Substitutions in a nanobody designed against a bacterial PIN domain nuclease

The target was a bacterial PIN domain nuclease: MKLLLDTHAALWWVSDDDRFGTTAERLMLASDAQVLLSAVVMWEITVKQALGKLTVPPTWSQTLLAGGANELPITLRHAAKVGDLPDHHRDPFDRLLVAQALTEDAILLSRVPALHAYGAAIAW

The starting nanobody, numbered sequentially along its chain, was: QVQLVESGGGLVQAEGSLRLSCLVSGDTFSNAILGWYRQAPGKQREFVARINFSGRTLYADSVRGRFTISKDNSKKTLYLQMGSLQPEDTAVYYCRLIFPKSYWGQGTQVTVSS

The predicted pose of the binder on its target:
């Protein structure tokens, strides 16, 4: 099963943070888990670091990839899918992650309750 | 490189107990998330239990209350104490280093007879 991490999920996973959701953790621990590390997550982190709004472990992405996560690029299909989303949530990073989750048939691991309104599979 | 070596598997009667051990080579033991998985015949490998850096544990619903995961940092050994064993617990049990990098042991057979 495909699992797509949002930014906080990715960071809390690599830091063994107990804020990581219990249901999301069970999915991550499944032996058939296919963890996706989206370029959207890297983009959000880079933007927020440049703004001084986020500090992250320097090897966060390397840790996920070493643990078996696969890079998920942003494709034209992902970008186009954003245009089909209703205006429930305004965060562009979250909207693109939802578009990727819908396009890839992935479960989005996110604590953000508003994302349920888009019809993607959300777990926490 | 990390190597994981399981031991303690075998044949046990229903309602019996067994303790599995996993010796973990290398310097990552104290800073790792470690766990046990199992694969019954004809089934997918499934999660059993994990223990994180701080010793916090998580169990699959099917084993909660019957199995206990623990570790000994000085011996670099992960344990699974299995109690109230039933025939459906019959499987190959695998030790796994989960984080920071995934490594699997070779597995040890546990067979529970009725």
């Amino acid at each position: 099963m495909k699992l797509l991490l949002d930014t906080h999920a990715a960071l809390w996973w690599v830091s063994d943070d107990d804020r990581f959701g219990t249901t999301a953790e069970r999915l991550m621990l499944a032996s058939d888990a296919q963890v996706l590390l989206s370029a959207v997550v890297m983009w959000e982190i880079t933007v927020k670091q440049a703004l001084g709004k986020l500090t992250v472990p320097p090897t966060w992405s390397q840790t996920l990839l070493a643990g078996g996560a696969n890079e998920l690029p942003i494709t034209l299909r992902h970008a186009a899918k954003v245009g089909d989303l209703p205006d429930h949530h305004r965060d562009p990073f979250d909207r693109l992650l939802v578009a990727q989750a819908l396009t890839e048939d992935a479960i989005l691991l996110s604590r953000v309750p508003a994302l349920h309104a888009y019809g993607a599979a959300i777990a926490w | 490189q990390v190597q994981l070596v399981e031991s303690g598997g075998g044949l046990v009667q229903a309602e019996g107990s067994l303790r599995l051990s996993c010796l973990v080579s290398g310097d990552t033991f104290s800073n790792a998330i470690l766990g046990w998985y199992r694969q019954a015949p004809g089934k997918q490998r499934e999660f059993v239990a994990r223990i994180n850096f701080s010793g916090r544990t998580l169990y699959a619903d099917s084993v909660r209350g019957r199995f206990t995961i623990s570790k000994d940092n000085s011996k670099k050994t992960l344990y699974l104490q299995m109690g109230s064993l039933q025939p459906e617990d019959t499987a190959v049990y695998y030790c796994r280093l989960i984080f920071p990098k995934s490594y699997w042991g070779q597995g040890t057979q546990v067979t529970v007879s009725s």

All complexes were computer models, and the binding outcomes drawn from them were predictions rather than measurements.

The first mutant, R56P, replaced a CDR2 arginine that formed a salt bridge with target Asp16 and lay against Asp18. It was expected to be a much weaker binder than the starting design, which remained the baseline. No reliable binding mode emerged, perhaps because proline removed a positive charge beside acidic residues and constrained the backbone.

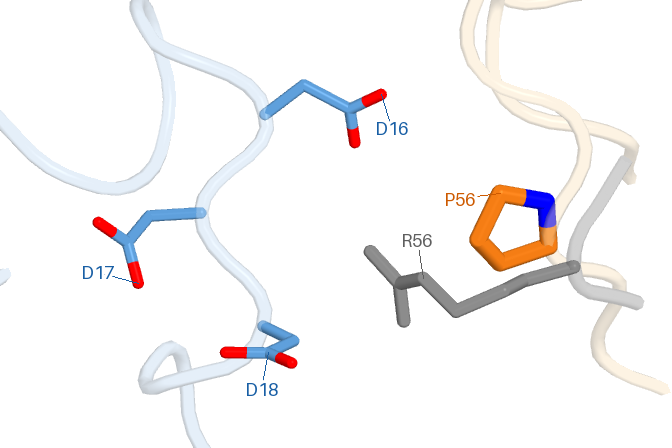
R56P near target Asp16, Asp17 and Asp18, with the old side chain gray, the new one orange and target residues blue. These views use one predicted model apiece and draw its polar contacts as dashes; only those that persist from model to model count as bonds in the text.

In R50H+Y59M, CDR2 lost Arg50, which paired with target Glu25, and Tyr59, whose backbone hydrogen-bonded to target Arg26. A much weaker binder was expected. The complex could not be modelled with confidence; a mostly neutral histidine would probably replace the salt bridge poorly, although neither substitution was tested alone.

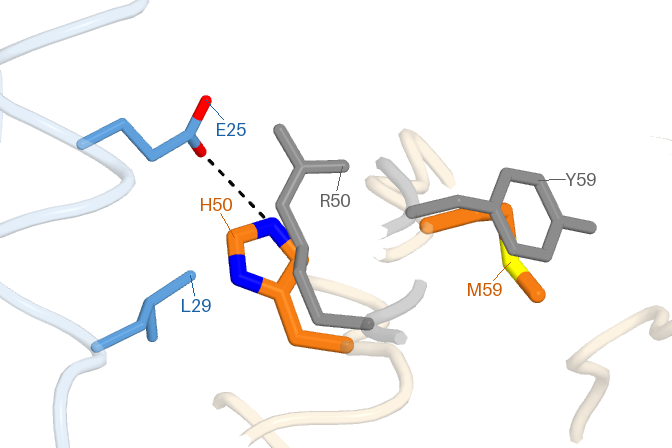
R50H+Y59M with target Glu25 and Leu29.

F53G removed a CDR2 aromatic ring that rested against target Asp16. This mutant was expected to be a stronger binder and became the baseline. Gly53 only grazed Asp16, binder Leu58 gained contact with target Arg26, and binder Arg56 lost its salt bridge to Asp16. Clearing a hydrophobic ring away from a carboxylate may have outweighed that loss.

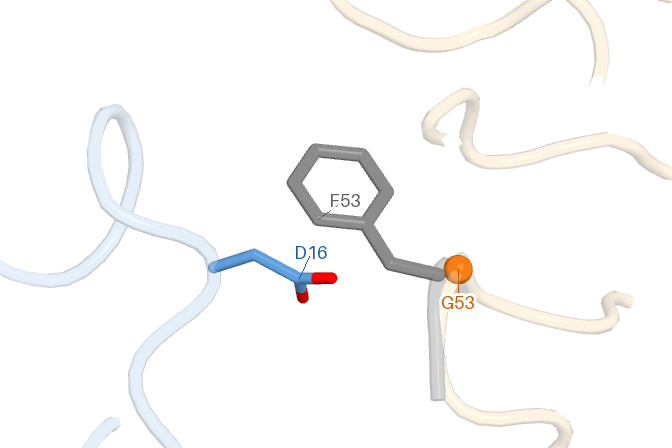
F53G beside target Asp16.

F99L+P100Y altered CDR3, where Phe99 packed against target Val14 and Thr63, and Pro100 lightly contacted target Thr63, Ala66 and Gly67. The pair was expected to give a much weaker binder. No dependable model showed whether the smaller residue at 99 or the bulkier one at 100 was responsible.

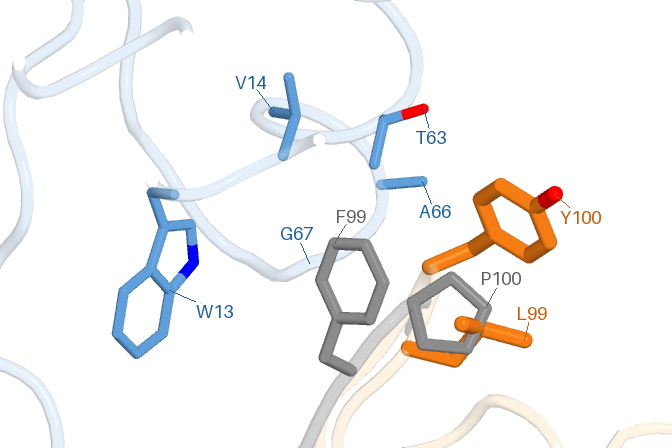
F99L+P100Y with target Trp13, Val14, Thr63, Ala66 and Gly67.

P100K+S102M replaced the same proline and CDR3 Ser102, which skimmed target Ala66 and Gly67. This too was expected to be a much weaker binder. Its placement was uncertain, though two long side chains may have been difficult to fit against this target loop.

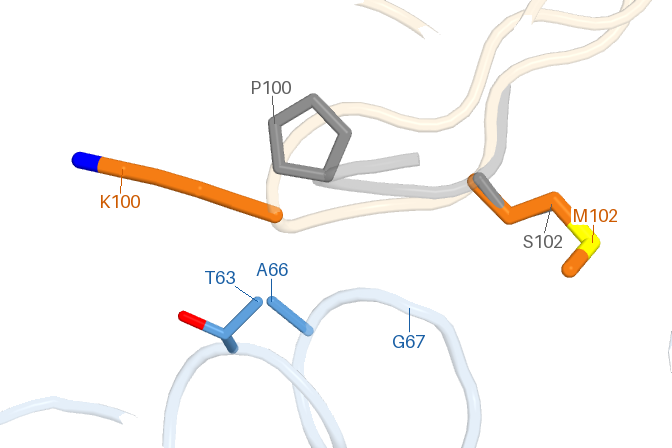
P100K+S102M, superimposed on the baseline pose, with target Thr63, Ala66 and Gly67.

T28I+N52G changed CDR1 Thr28, which had no persistent target contact, and CDR2 Asn52, which lay against target Asp16. The mutant was expected to be a stronger binder, and both substitutions were kept. Ile28 still made no steady contact and Gly52 scarcely reached Asp16, but binder Arg50 gained a salt bridge to target Asp16, and binder Arg56 traded one with Asp18 for bridges to Asp16 and Glu25. Framework Tyr37 and Arg45 stopped packing against target Ser31. Trimming residue 52 plausibly gave the arginines better access to the acidic patch, though its effect was not isolated.

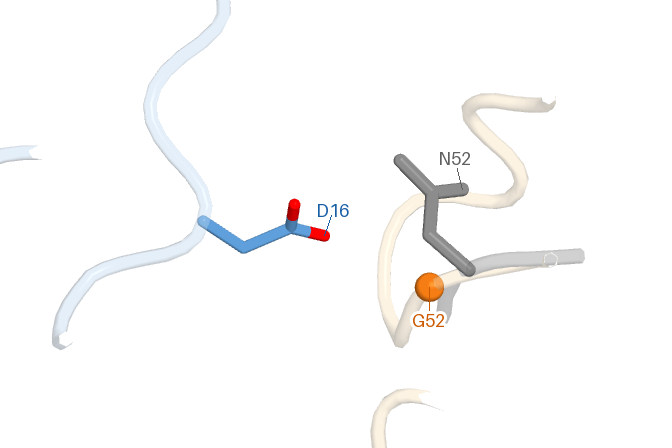
N52G beside target Asp16.

R96L+F99R exchanged CDR3 Arg96, in marginal contact with target Leu29, and Phe99, which sat against target Val14 and Thr63. The expectation was a much weaker binder than the new baseline. Without a credible complex, the effect could not be assigned to either substitution.

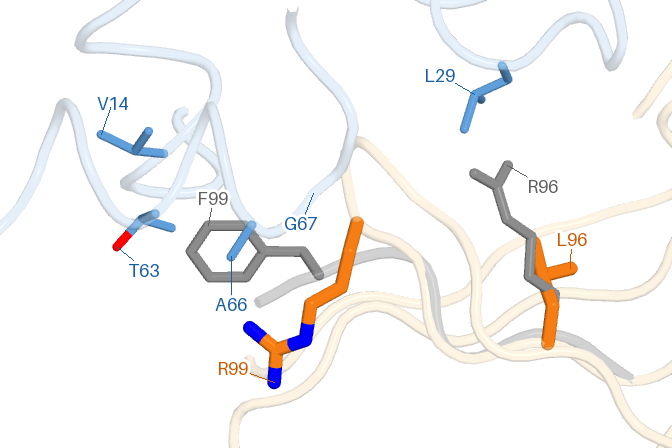
R96L+F99R, superimposed on the baseline pose, with target Val14, Leu29 and Thr63.

R96L+P100Y combined that replacement of Arg96 with a tyrosine in place of the proline bordering target Thr63, Ala66 and Gly67. Again, a much weaker binder was expected, and the model was unreliable. Each substitution had now appeared in two unfavorable pairs, casting suspicion on both without separating them.

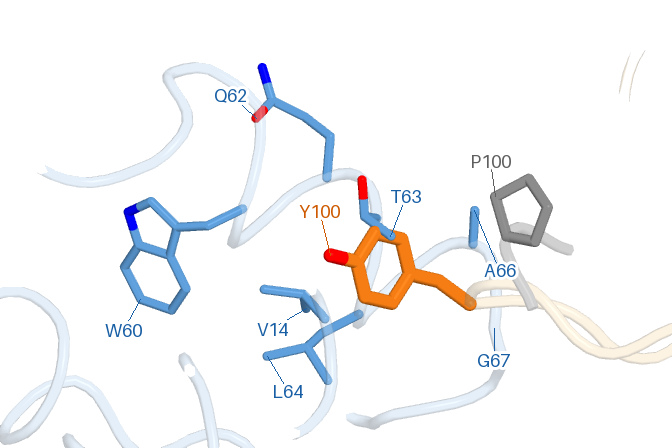
P100Y, superimposed on the baseline pose, with target residues including Thr63, Leu64, Ala66 and Gly67.

F99D+S102R put opposite charges into CDR3, replacing the ring on target Val14 and Thr63 and the serine near target Ala66 and Gly67. It was expected to be a much weaker binder. No convincing arrangement was found; the cost of burying a carboxylate against valine was one possible cause.

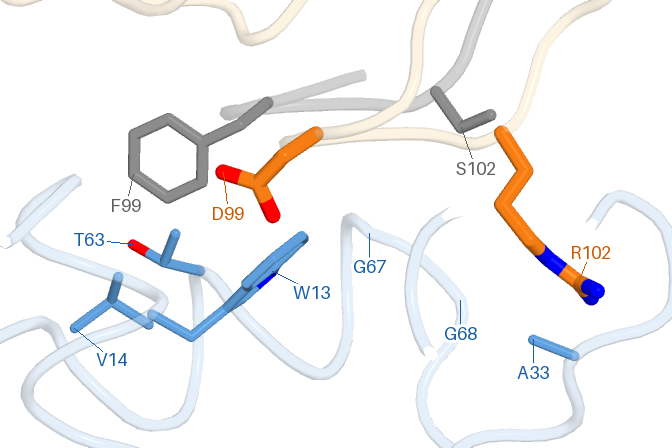
F99D+S102R with target residues including Val14, Thr63 and Gly67.

R56K+L58V shortened two CDR2 side chains: Arg56, which bridged to target Asp16 and Glu25, and Leu58, which packed against target Glu25 and Arg26. This mutant was expected to be a weaker binder. Lys56 paired with Asp18 and Glu25, while Val58 only brushed Glu25 and Leu29. In the framework, Tyr37 regained contact with target Ser31, but Asp61 lost its salt bridge to target Arg26. Conserving the charge apparently did not offset the altered reach and reduced packing.

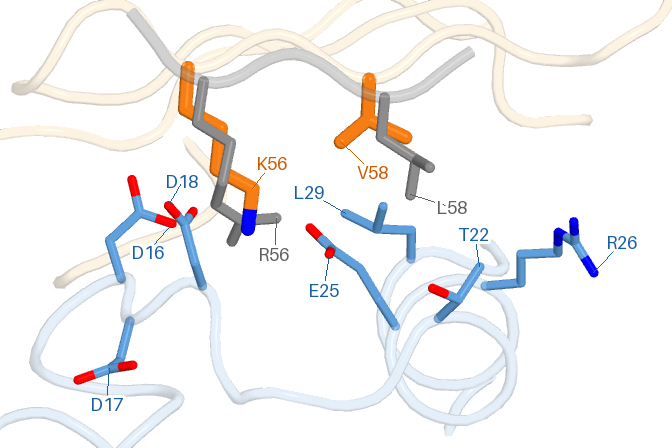
R56K+L58V with target residues including Asp16, Asp18, Glu25 and Arg26.

R56E+F99W reversed the charge facing target Asp16 and Glu25 and enlarged the ring on target Val14 and Thr63. The result was expected to be a much weaker binder. It could not be placed reliably, and repulsion between Glu56 and the target's acidic patch was a likely contributor.

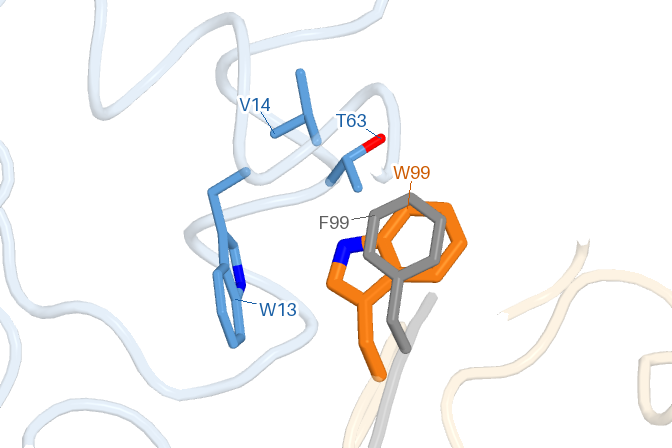
F99W from R56E+F99W, with target Trp13, Val14 and Thr63.

F99W was then made alone, again replacing the phenylalanine on target Val14 and Thr63. It was expected to be a weaker binder, though less severely so, suggesting that R56E had added harm of its own. Trp99 packed instead against target Trp13, Leu64 and Gly67. Binder Gly53 and Ser54 gained hydrogen bonds to target Asp16, but framework Tyr37 lost its packing against target Leu29, so the larger ring may have disturbed the fit elsewhere.

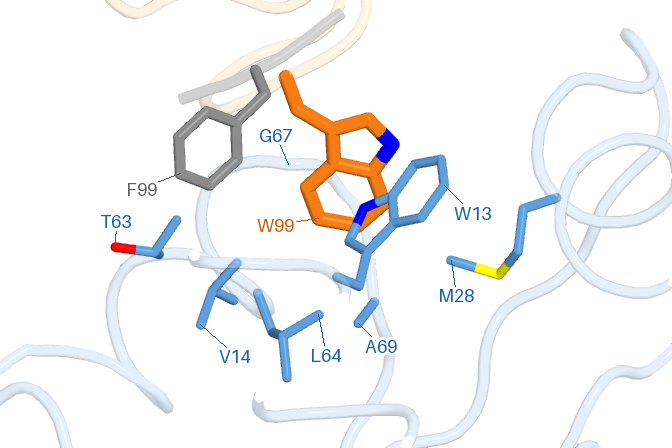
F99W with target residues including Trp13, Val14, Leu64 and Gly67.

R56L+L58M replaced the arginine paired with target Asp16 and Glu25 and the leucine lying on target Glu25 and Arg26. A much weaker binder was expected. Met58 kept the leucine's contacts, whereas Leu56 touched Asp18 without forming salt bridges. Binder Ile33 moved from target Asp16 to Trp13, and the backbones of binder Gly53 and Ser54 bonded to Asp16, but these changes seemingly could not compensate for the missing charge.

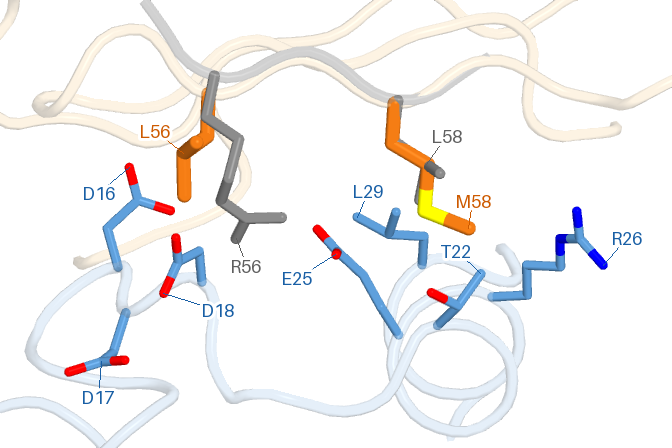
R56L+L58M with target residues including Asp16, Asp18, Glu25 and Arg26.

R56I changed only that arginine, the partner of target Asp16 and Glu25. It was also expected to be a much weaker binder. No well-defined complex resulted, reinforcing the inference that this position needed a positive charge.

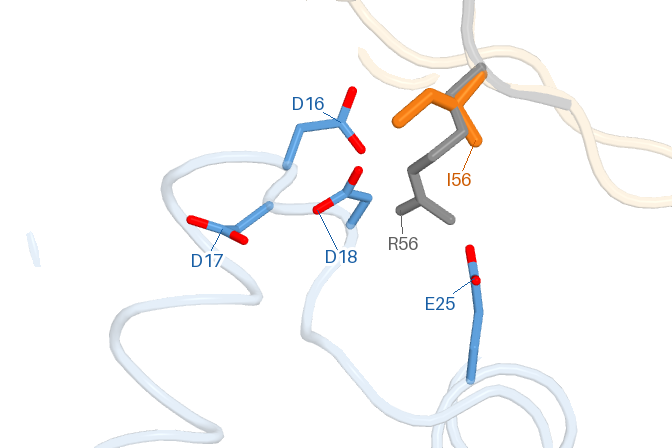
R56I with target Asp16, Asp17, Asp18 and Glu25.

Y59K+P100A altered two lightly engaged residues, CDR2 Tyr59 near target Arg26 and CDR3 Pro100 near target Thr63, Ala66 and Gly67. The mutant was expected to be a much weaker binder. The nanobody shifted, leaving Lys59 without a steady partner, while Ala100 packed against target Val35, Gly68 and Ala69 and made a backbone hydrogen bond with Gly67. Binder Ile33, Gly53 and Ser54 changed contacts as in R56L+L58M. Framework Tyr37 lost its packing against target Leu29, and Arg45 its backbone hydrogen bond to target Ser31, which may have outweighed the gains.

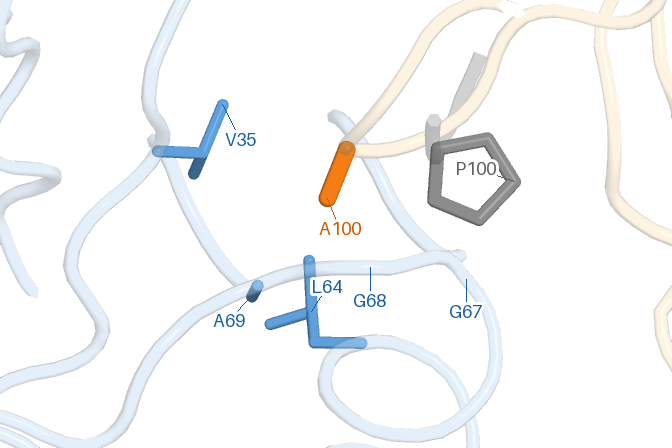
P100A, with the baseline superimposed on the new pose, near target Val35, Gly67, Gly68 and Ala69.

R50V+G52D removed the CDR2 arginine that bridged to target Asp16 and Glu25 and lay against Leu29, and replaced the glycine beside Asp16. It was expected to be a much weaker binder. No trustworthy model was obtained, but losing a cation and adding an anion both probably suited the acidic patch poorly.

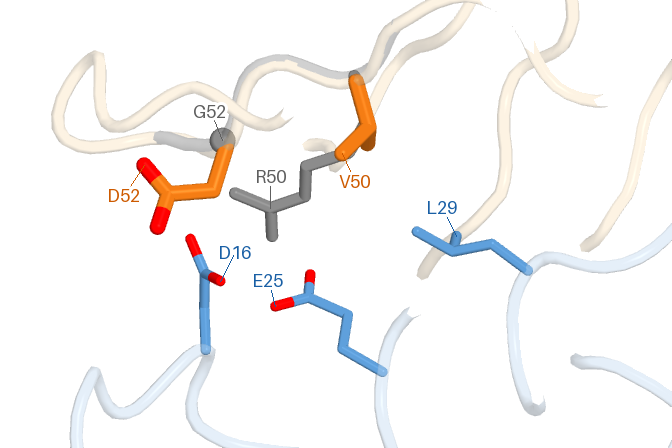
R50V+G52D, superimposed on the baseline pose, with target Asp16, Glu25 and Leu29.

I33L+P100T changed CDR1 Ile33, which rested on target Asp16, and the proline at the edge of target Thr63, Ala66 and Gly67. This mutant was expected to be a stronger binder and became the baseline. In a shifted pose, Leu33 packed against target Trp13, while Thr100 contacted target Val35 and Leu37 and hydrogen-bonded to the Gly68 backbone. Binder Ile28 reached target Ala66, and framework Tyr37 and Arg45 again packed against target Ser31. The salt bridges from binder Arg56 to Glu25 and binder Asp61 to Arg26 were lost, as was the packing of binder Leu58 against Glu25. Better matching of nonpolar surfaces probably compensated, although neither substitution could be credited alone.

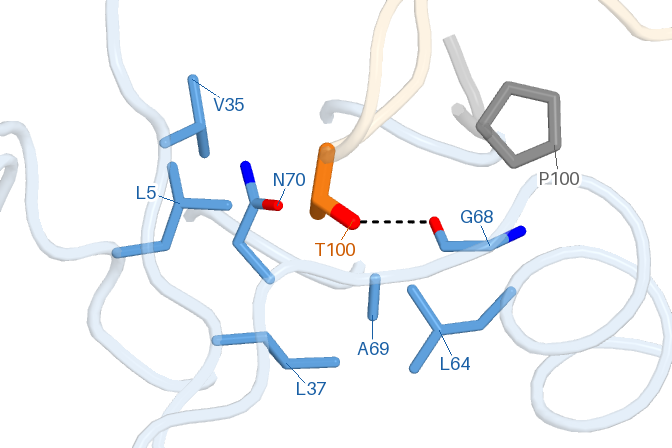
P100T, with the previous baseline superimposed on the new pose, near target Val35, Leu37 and Gly68.

N31Y+F99R replaced CDR1 Asn31, which grazed target Val14, and Phe99, now lying against target Thr63 and Gly67. A stronger binder was expected, and both substitutions were retained. Tyr31 packed against target Ala66. Arg99 lay on target Val14, hydrogen-bonded to the backbones of Val14 and Thr63, and bonded through its own backbone to Trp13. Arginine may have suited this site by combining an aliphatic stem with hydrogen-bond donors. The contrast with R96L+F99R could have reflected the retained Arg96, the shifted pose or the added tyrosine.

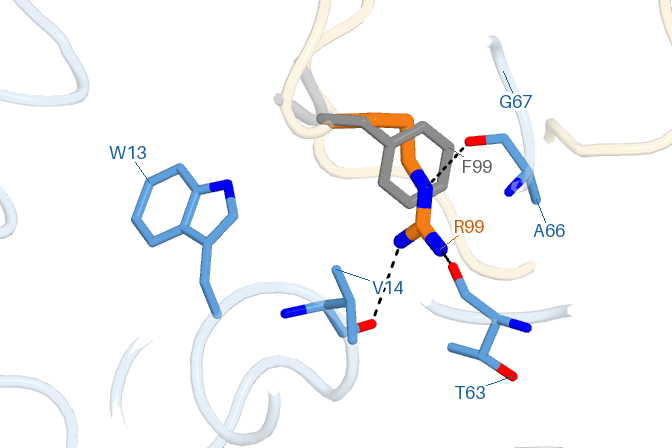
F99R with target Trp13, Val14, Thr63, Ala66 and Gly67.

The best design overall, T28I+N31Y+I33L+N52G+F53G+F99R+P100T, was expected to be a much stronger binder than the starting nanobody. Its sequence was: QVQLVESGGGLVQAEGSLRLSCLVSGDIFSYALLGWYRQAPGKQREFVARIGGSGRTLYADSVRGRFTISKDNSKKTLYLQMGSLQPEDTAVYYCRLIRTKSYWGQGTQVTVSS

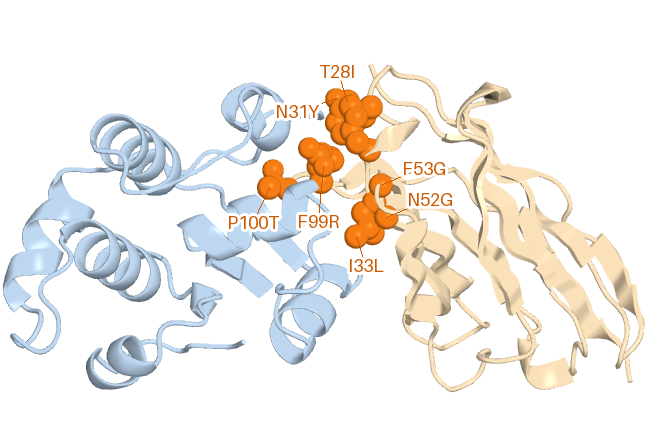
The final complex, with the target pale blue, the binder pale orange and side chains differing from the start as orange spheres.

Overall, the predictions favored binder arginines at 50 and 56 facing the target's acidic Asp16, Asp18 and Glu25, with glycines at 52 and 53 and a hydrogen-bonding Ser54 beside Asp16. Binder Tyr37, Arg45, Phe47, Arg96 and Trp104 held the target stretch from Leu29 to Ser31. Nonpolar or aromatic side chains were favored at binder positions 33 and 98, against target Trp13, and at 28 and 31, against target Ala66. In CDR3, the preferred combination was Arg99 and a compact Thr100, each both packing against the target and hydrogen-bonding to its backbone.

The predictions argued against replacing binder Arg50 or Arg56, adding acidic residues to CDR2, or placing tryptophan at 99. Leucine at 96, leucine or aspartate at 99, replacement of Tyr59, and large side chains at 100 or 102 were also disfavored, although these were seen only in paired substitutions.